What makes a better nanobody against a response regulator

The target is a response regulator transcription factor from Alphaproteobacteria, and the sequence here may be just one domain of it. The site spans a helix near the start of the chain and a loop and helix near its end. All the structures and binding effects below are computed, and none has been measured.

Target sequence: MKQTATRNGNRILIVDDDDDFRQILSQQMQLHEGFVATQVATAADALRESRNNSYDFIILDVGLPDMDGREACRVMRRNGVTTPIIMLTGADTEVDTILGLDSGANDYVTKPFRIEVLLARIRALDH

Starting nanobody: DVQLQASGGGSVQAGGSLRLSCVASQNNIFDFLSGWYRQVPGSQRERVALILQRGTEYAGSVEGRFTISRDNAKNSIYLQMNNLKPEDSAVYYCRALNTDSYWGQGTQVTVSS

Predicted structure:
């Protein structure tokens, strides 16, 4: 595996209410890919973070406790956030995928997923 | 729905070994993040061992003594527990992470001094 000393965008916001999954995903991205990860567990905190801080990527779970993540994504876009957003969906139906396309997200990954797939999707959005 | 069945618990004297198994009802459940947790009555469940896409991770209290492994052909993960100590006594649970929180039934491990 090629180790790159510098990445053009390395700040990532991870939004998922499953504490263990969120912590493990963050750890894997920091340790093995050089990201600087900020973690939040709710849509409200995600909206605040996206407004107050610059991020290079956002990983946004659909199943948040306070708001559907697709609606949070729409709010972010209305607020002028242009950051690449990858939605994580627990539903794997075509209906959920179609609803996600209207959210303004750049890509979708259906749970369960391999972390390598998520990383490949991030790289594709990086250029 | 996915079902996880944990087994292999029992009673053992300190210094002994046990091997826990967790079998999934569907293929490929353990292709993702998965692991073992344990719980002593009155406490929160704690992470014991995880299988990650790039390696494994262990709680400091079990590192060097426990080994987690996966056999995708059998839809199973395992926890080999060596040099067991009384403080390892707990109900052990398996879990497939990055799913909708599928938990196995617990299996009791009791280590006597």
């Amino acid at each position: 595996m090629k180790q790159t000393a510098t990445r053009n965008g390395n700040r990532i916001l991870i939004v998922d209410d499953d504490d263990d999954f969120r912590q493990i995903l963050s750890q894997q991205m920091q340790l093995h890919e050089g990201f600087v990860a900020t973690q939040v567990a709710t849509a409200a905190d995600a909206l605040r973070e996206s407004r107050n801080n610059s991020y290079d990527f956002i990983i946004l779970d659909v199943g948040l406790p306070d708001m559907d993540g697709r609606e949070a994504c729409r709010v972010m876009r209305r607020n002028g956030v242009t950051t690449p957003i990858i939605m994580l969906t627990g539903a794997d139906t075509e209906v959920d995928t179609i609803l996600g396309l209207d959210s303004g997200a750049n890509d979708y990954v259906t749970k369960p997923f391999r972390i390598e797939v998520l990383l490949a999707r991030i790289r594709a959005l990086d250029h | 729905d996915v079902q996880l069945q944990a087994s292999g618990g029992g009673s053992v004297q300190a210094g002994g070994s046990l091997r826990l198994s967790c079998v999934a009802s569907q293929n490929n459940i353990f292709d993702f993040l998965s692991g073992w947790y344990r719980q002593v009555p009155g406490s929160q469940r704690e992470r014991v061992a995880l299988i990650l896409q790039r390696g494994t991770e262990y709680a400091g209290s079990v590192e060097g003594r426990f080994t987690i492994s996966r056999d995708n052909a059998k839809n199973s993960i395992y926890l080999q527990m060596n040099n067991l100590k009384p403080e390892d006594s707990a109900v052990y649970y398996c879990r497939a992470l990055n799913t909708d929180s599928y938990w196995g039934q617990g299996t009791q491990v009791t280590v006597s001094s």

Numbering runs sequentially along each chain rather than by an antibody scheme. The target offers acidic Asp18 and Asp20, nonpolar Phe21, Ile24, Pro112, Phe113 and Ile115, polar Gln27 and Gln28, and basic Arg114. Mutations are always in the nanobody. Each mutant is made from and compared with the current lead, the best design so far, which to begin with is the starting nanobody.

Leucine 97 to valine, in CDR3, is predicted to destabilize the complex. Leu97 rests against target Ile24, and the shorter valine may not reach as far. The mutant cannot be placed reliably on the target, so this is an inference from the old contact alone.

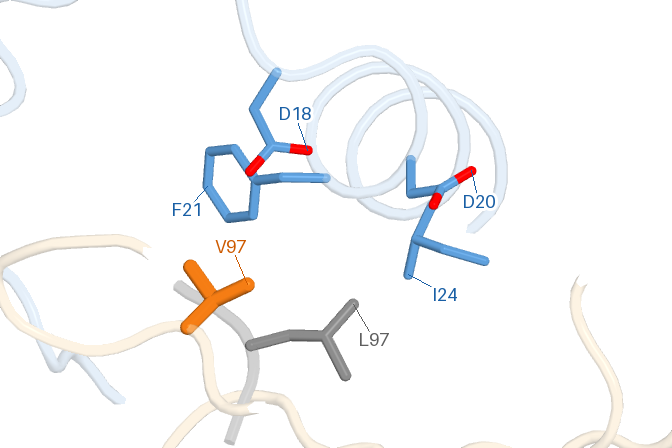
Leucine 97 to valine near target Asp18, Asp20, Phe21 and Ile24, with the old side chain gray, the new one orange and target residues blue. The close-ups each come from a single predicted structure, whose polar contacts are dashed; some don't hold up in repeat predictions, and the text doesn't count them.

In CDR1, phenylalanine 32 to leucine is also predicted to be destabilizing. The Phe32 ring lies against target Pro112, Phe113 and Arg114. No dependable pose emerges for the mutant, but aromatic rings pack well on proline, and leucine lacks that broad, flat face.

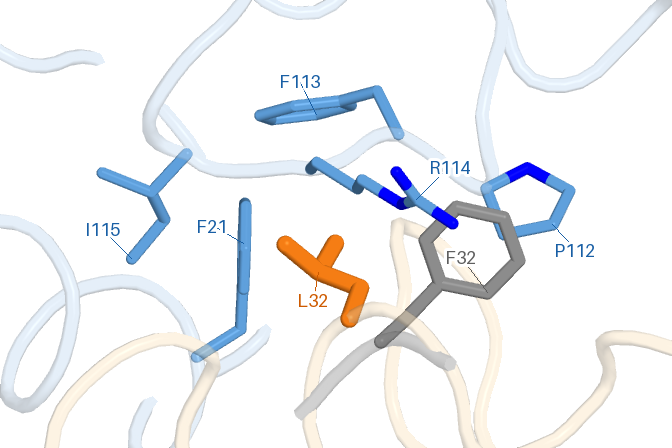
Phenylalanine 32 to leucine, overlaid on the earlier pose beside target Pro112, Phe113 and Arg114.

Combining leucine 50 to valine and arginine 54 to serine in CDR2 with asparagine 98 to arginine in CDR3 gives a less stable predicted complex. In the current lead, Leu50 touches target Ile24 and Arg54 touches target His32, while Asn98 sits on target Phe21 and Pro112 and hydrogen bonds to the Phe113 backbone. The new contacts are unresolved, and no single mutation can be blamed.

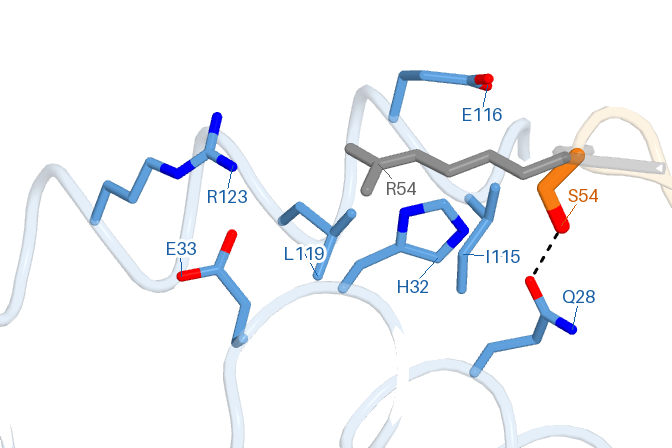
Arginine 54 to serine, with target Gln28, His32, Ile115 and Glu116.

Aspartate 31 to asparagine, in CDR1, is expected to destabilize the complex. Asp31 forms a salt bridge with target Arg114. Asparagine has nearly the same shape without the charge, so lost attraction is the likely cause, although the mutant's placement is uncertain.

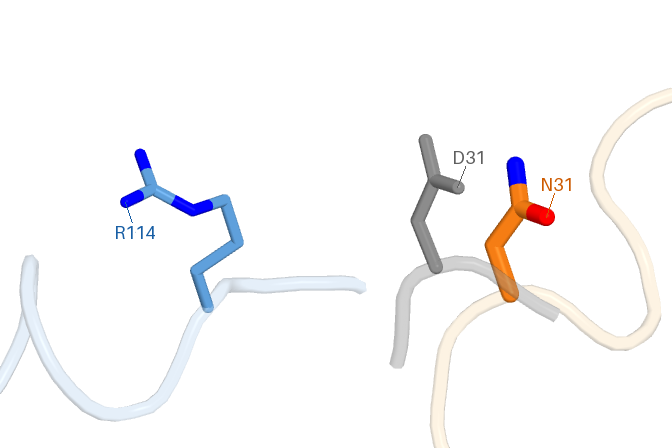
Aspartate 31 to asparagine beside target Arg114.

With phenylalanine 32 to tyrosine and, in CDR3, arginine 95 to tyrosine, predicted stability falls. Arg95 makes salt bridges to target Asp18 and Asp20, which a neutral tyrosine cannot do, and Tyr32 adds a hydroxyl to the ring that lay on target Pro112. Either could matter, and there is no trustworthy pose to consult.

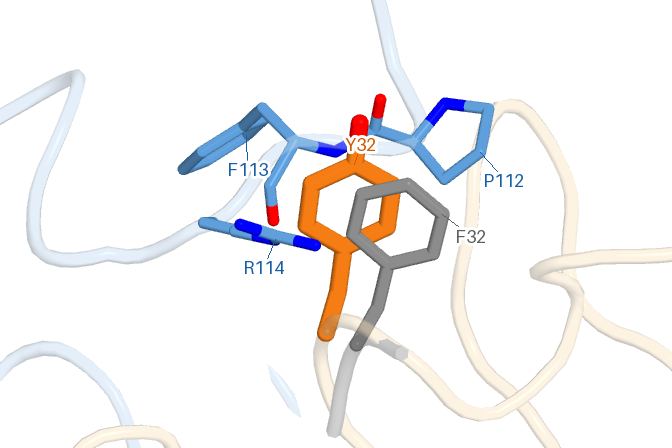
Phenylalanine 32 to tyrosine, overlaid on the earlier pose with target Pro112, Phe113 and Arg114.

A mutant carrying phenylalanine 32 to leucine, arginine 54 to lysine and glutamate 57 to serine is predicted to destabilize the complex. Lysine keeps the charge at 54, but serine may be too short for the hydrogen bond that Glu57, in CDR2, makes to target Gln27. The binding geometry is unclear, and Leu32 is already unfavorable by itself.

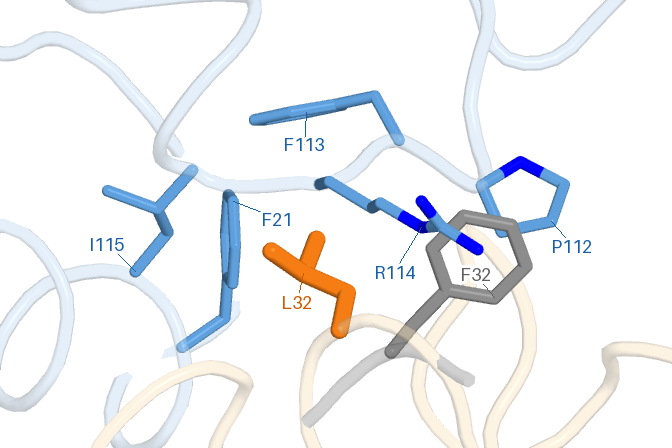
Phenylalanine 32 to leucine, superposed on the earlier pose near target Phe21, Pro112 and Phe113.

Pairing phenylalanine 32 to tyrosine with leucine 97 to arginine lowers the computed stability of the complex. Arginine brings a long, charged side chain to a position that packed on nonpolar target Ile24. That is a plausible mismatch, though the mutant has no settled pose and the tyrosine may contribute.

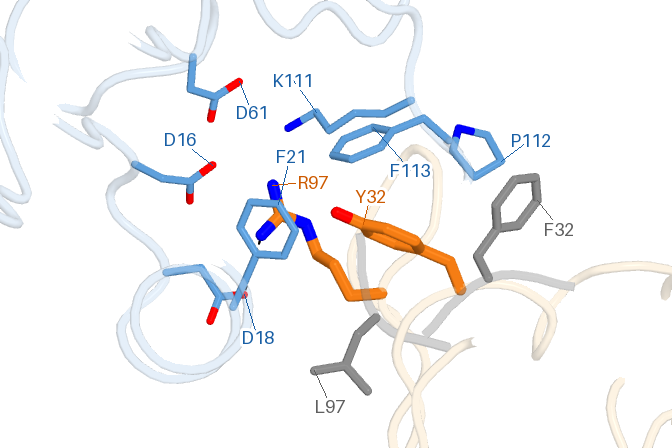
Leucine 97 to arginine and phenylalanine 32 to tyrosine, with target Asp18, Phe21, Lys111 and Pro112.

Phenylalanine 32 to leucine, leucine 33 to glutamine and glutamate 57 to tyrosine are together predicted to be destabilizing. Leu33, in CDR1, packs against target Phe21 and Ile115, where a polar amide would seem a poor substitute. The ring at 32 and the acid at 57 are gone too, and what replaces their contacts cannot be modelled with confidence.

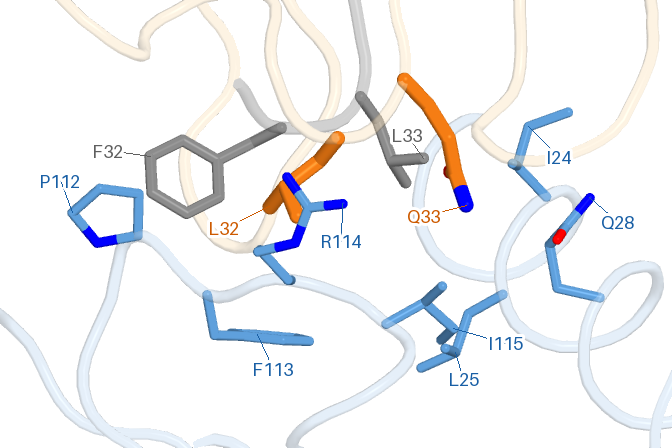
Phenylalanine 32 to leucine and leucine 33 to glutamine, with target Ile24, Pro112, Phe113 and Ile115.

For threonine 99 to leucine, in CDR3, the prediction is a destabilized complex. Thr99 leans on target Pro112, a contact that leucine could in principle make as well. With no reliable pose for the mutant, the contacts do not explain this result.

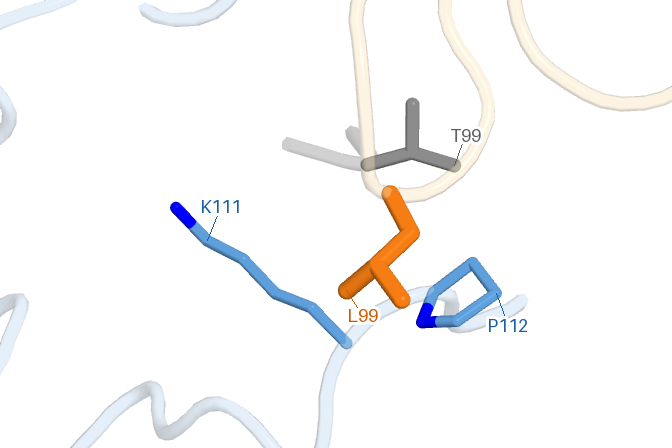
Threonine 99 to leucine beside target Lys111 and Pro112.

Changing phenylalanine 32 to leucine, arginine 95 to isoleucine and leucine 97 to valine is predicted to destabilize the complex. Leu32 and Val97 are each unfavorable alone, and isoleucine removes the charge that paired with target Asp18 and Asp20. How this mutant would sit is uncertain.

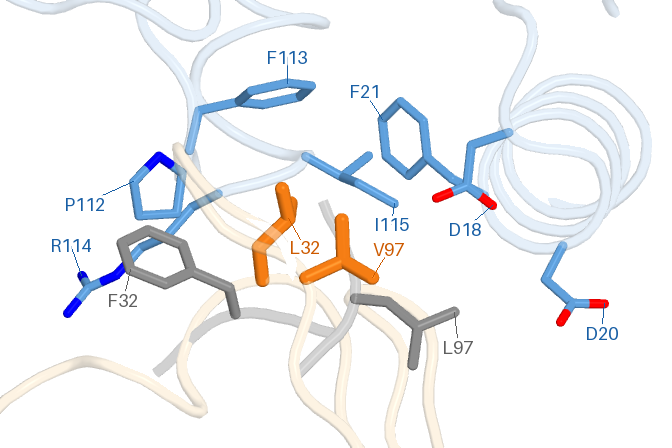
Phenylalanine 32 to leucine and leucine 97 to valine, overlaid on the earlier pose with target Asp18, Phe21 and Pro112.

Leucine 50 to arginine comes out as destabilizing in the prediction. Leu50 meets target Ile24, and tucking a charge against that hydrocarbon probably costs more than any nearby acid repays. No convincing pose is available to check this.

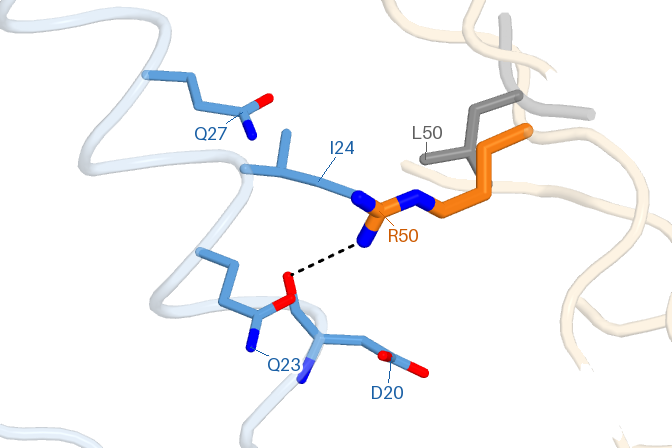
Leucine 50 to arginine, with target Asp20, Gln23, Ile24 and Gln27.

Glycine 55 to valine, in CDR2, is predicted to stabilize the complex greatly, and this mutant becomes the current lead. Gly55 makes no lasting contact, whereas Val55 packs against target Ile24 and Gln28. The pose also shifts. Nanobody Phe32 trades target Arg114 for Phe21 and Lys111, nanobody Leu33 trades target Ile115 for Asp20, and nanobody Leu50 leaves target Ile24. The gain belongs to this one mutation, but it may come from the new packing, from a stiffer loop once glycine is gone, or from the reseated interface.

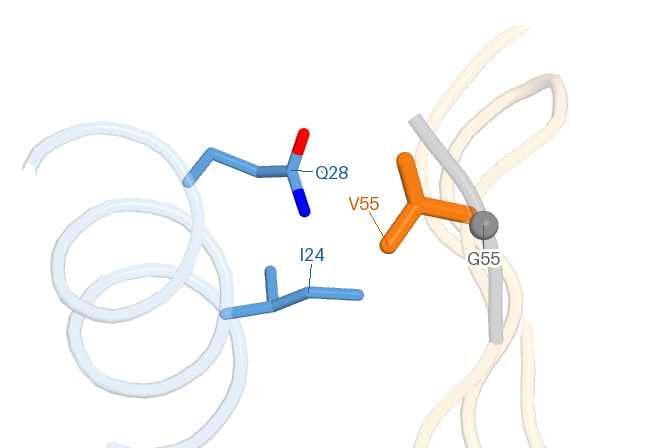
Glycine 55 to valine beside target Ile24 and Gln28, with the old nanobody laid onto the new pose.

Adding leucine 52 to phenylalanine in CDR2 and threonine 99 to lysine is predicted to stabilize the complex further, so both are carried forward. Where Leu52 touches target Ile24, the larger ring reaches target Phe21 and Ile115 as well. Thr99 only grazes target Gly90, and Lys99 is just as loosely placed by Gly90, Lys111 and Pro112. Elsewhere, nanobody Leu97 picks up target Phe21, while Val55 loses its packing and framework Arg47 comes off target Asp20. Wider nonpolar coverage by the ring is a tempting explanation, but the mutations are not tested separately.

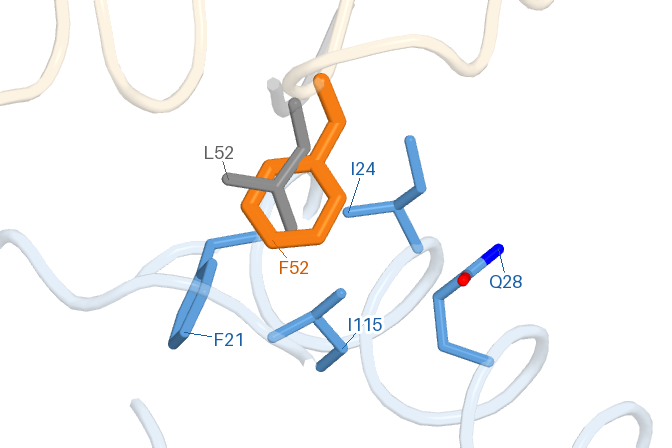
Leucine 52 to phenylalanine, with target Phe21, Ile24, Gln28 and Ile115.

Phenylalanine 32 to glutamate with leucine 97 to asparagine is predicted to destabilize the complex severely. Phe32 covers target Phe21, Lys111, Pro112 and Phe113, of which glutamate keeps only Pro112. Asn97 gives up target Phe21 for a hydrogen bond to Asp18, and hydrogen bonds to target Gln23 and Gln27 disappear. The new polar contact seems poor compensation for uncovering a hydrophobic patch.

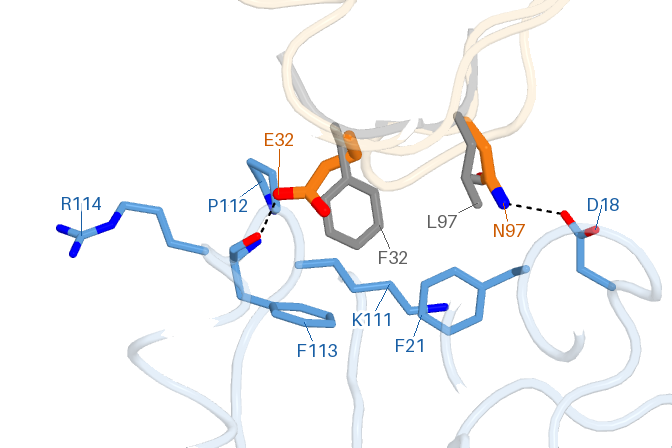
Phenylalanine 32 to glutamate and leucine 97 to asparagine, with target Asp18, Phe21, Pro112 and Phe113.

Leucine 50 to tyrosine plus glutamate 57 to arginine leaves the modelled complex less stable. Leu50 lies against target Asp20, while Tyr50 instead contacts target Ile24 and hydrogen bonds to Gln27. Arg57 loses the glutamate's bond to that glutamine and merely brushes target Leu31. Nanobody Leu33 also parts from target Asp20, so the losses may outweigh what tyrosine adds.

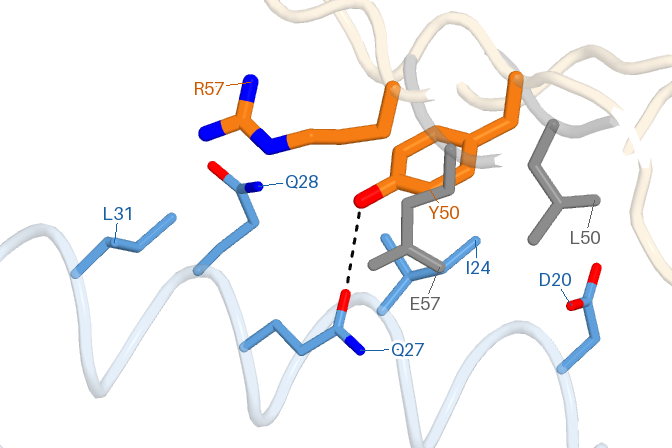
Leucine 50 to tyrosine and glutamate 57 to arginine, with target Asp20, Ile24, Gln27 and Leu31.

Glutamate 57 to aspartate, leucine 97 to tryptophan and lysine 99 to leucine bring a large predicted destabilization. Asp57 still bonds to target Gln27, and position 99 stays peripheral. Trp97 leaves target Phe21 to pack and hydrogen bond at Asp18, and nanobody Phe52 loses target Phe21 too. Poorer coverage of that ring is a reasonable suspect, although contacts with target Asp20 and Gln23 also go and the tryptophan is not isolated.

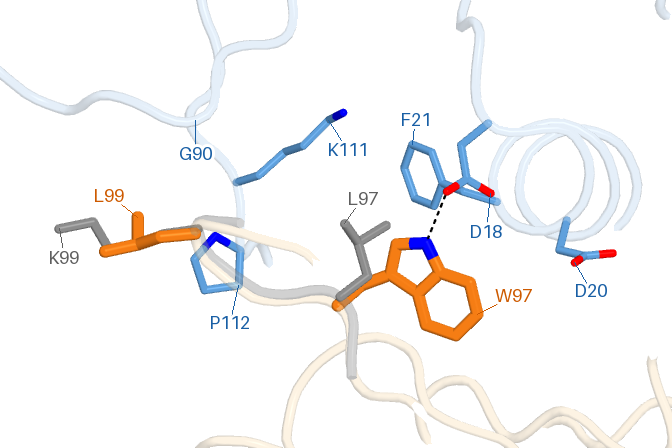
Leucine 97 to tryptophan and lysine 99 to leucine, with target Asp18, Phe21, Gly90 and Pro112.

Arginine 54 to tyrosine, glutamate 57 to asparagine and, in CDR3, aspartate 100 to glutamate are predicted to stabilize the complex, and all three enter the current lead. Arg54 has no persistent contact by this stage. Tyr54 packs against target Gln28, Ile115 and Glu116, hydrogen bonds to Arg114 and Glu116, and bonds through its backbone to Gln28. Asn57 keeps the bond to target Gln27, and position 100 stays out of steady contact. Nanobody Val55 gains target Ile24 and Gln27, while Phe52 swaps target Ile115 for Leu25. A ring with a polar tip suits this mixed surface and probably helps, though its share is unknown.

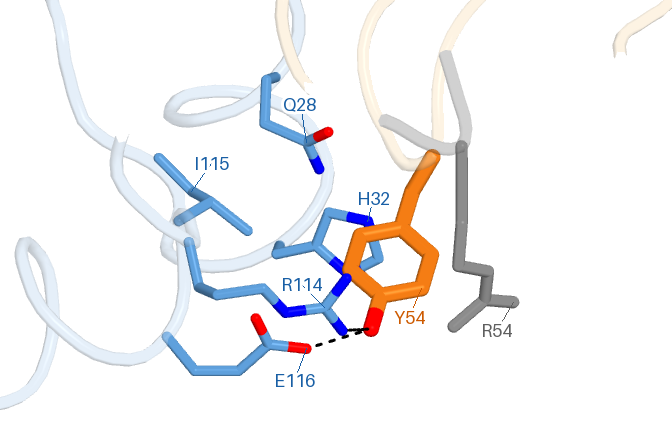
Arginine 54 to tyrosine near target Gln28, Arg114, Ile115 and Glu116, with the old nanobody laid onto the new pose.

Phenylalanine 52 to leucine with asparagine 98 to arginine leaves predicted stability about unchanged, and the current lead stays. Leu52 keeps target Ile24 and Gln28 but drops Phe21 and Leu25, while Arg98 rests on target Pro112 as asparagine does. Among other adjustments, nanobody Gln53 exchanges a hydrogen bond to the target Phe113 backbone for one to Glu116. Either the ring at 52 is dispensable in this setting or the other changes offset its loss.

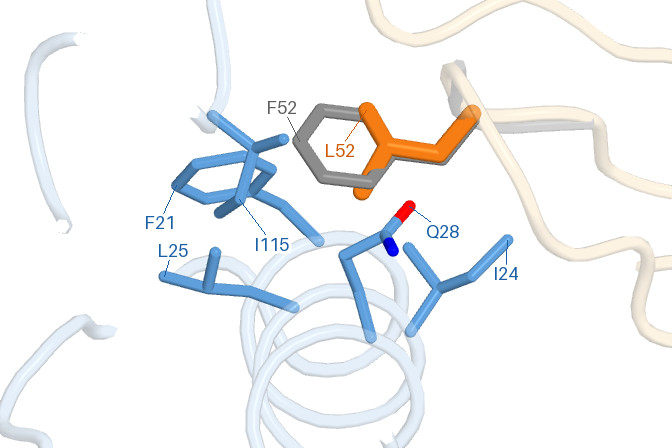
Phenylalanine 52 to leucine, with target Phe21, Ile24, Leu25 and Gln28.

Arginine 95 to valine is predicted to destabilize the complex sharply. Arg95 forms a salt bridge with target Asp18, and the short, neutral valine finds no steady partner. Nanobody Leu33 and Leu50 also lose target Asp20 and Ile24, respectively, which suggests that the charge pair helps hold the neighboring packing in place.

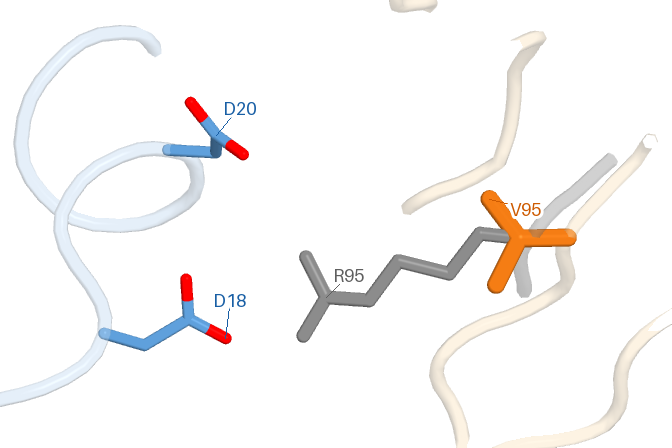
Arginine 95 to valine beside target Asp18 and Asp20.

The best design overall carries leucine 52 to phenylalanine, arginine 54 to tyrosine, glycine 55 to valine, glutamate 57 to asparagine, threonine 99 to lysine and aspartate 100 to glutamate. Its complex is predicted to be far more stable than the starting one, and its interface is modelled with confidence.

Final nanobody: DVQLQASGGGSVQAGGSLRLSCVASQNNIFDFLSGWYRQVPGSQRERVALIFQYVTNYAGSVEGRFTISRDNAKNSIYLQMNNLKPEDSAVYYCRALNKESYWGQGTQVTVSS

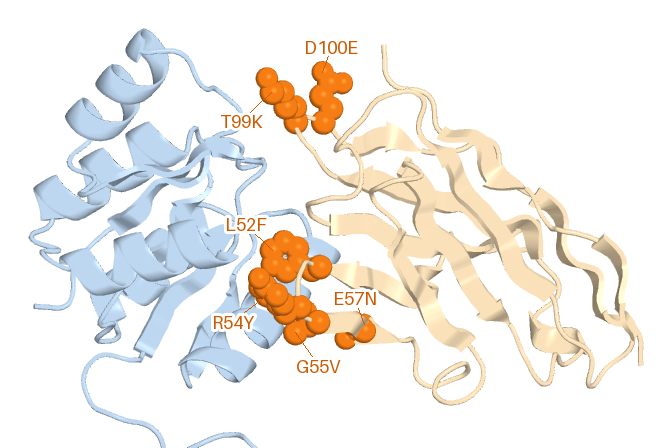
The whole final complex, with the target pale blue, the nanobody pale orange and side chains that differ from the start as orange spheres.

Against this target, the predictions favor nonpolar cover over target Phe21, Ile24 and Pro112, with matching polar groups around it. The nanobody supplies that cover with a phenylalanine at 32, leucines at 33, 50 and 97, and a hydrophobic residue at 52, where leucine may serve in place of phenylalanine. The largest effects of single mutations favor valine over glycine at 55, against the target helix, and a positively charged arginine at 95, facing target Asp18.

Around the edge, the favored design has Tyr54 reaching target Arg114 and Glu116, Asn57 bonding to target Gln27, Gln53 bonding to the target backbone and framework Tyr37 bonding to target Asp20, though none is tested alone. Positions 99 and 100 make little contact in the final pose, and the acid at 31 has support only in the starting one. The predictions argue against removing the charge at 95, giving up the ring at 32, or replacing the interface leucines with shorter, polar, charged or much bulkier side chains, even when the replacement offers a new hydrogen bond.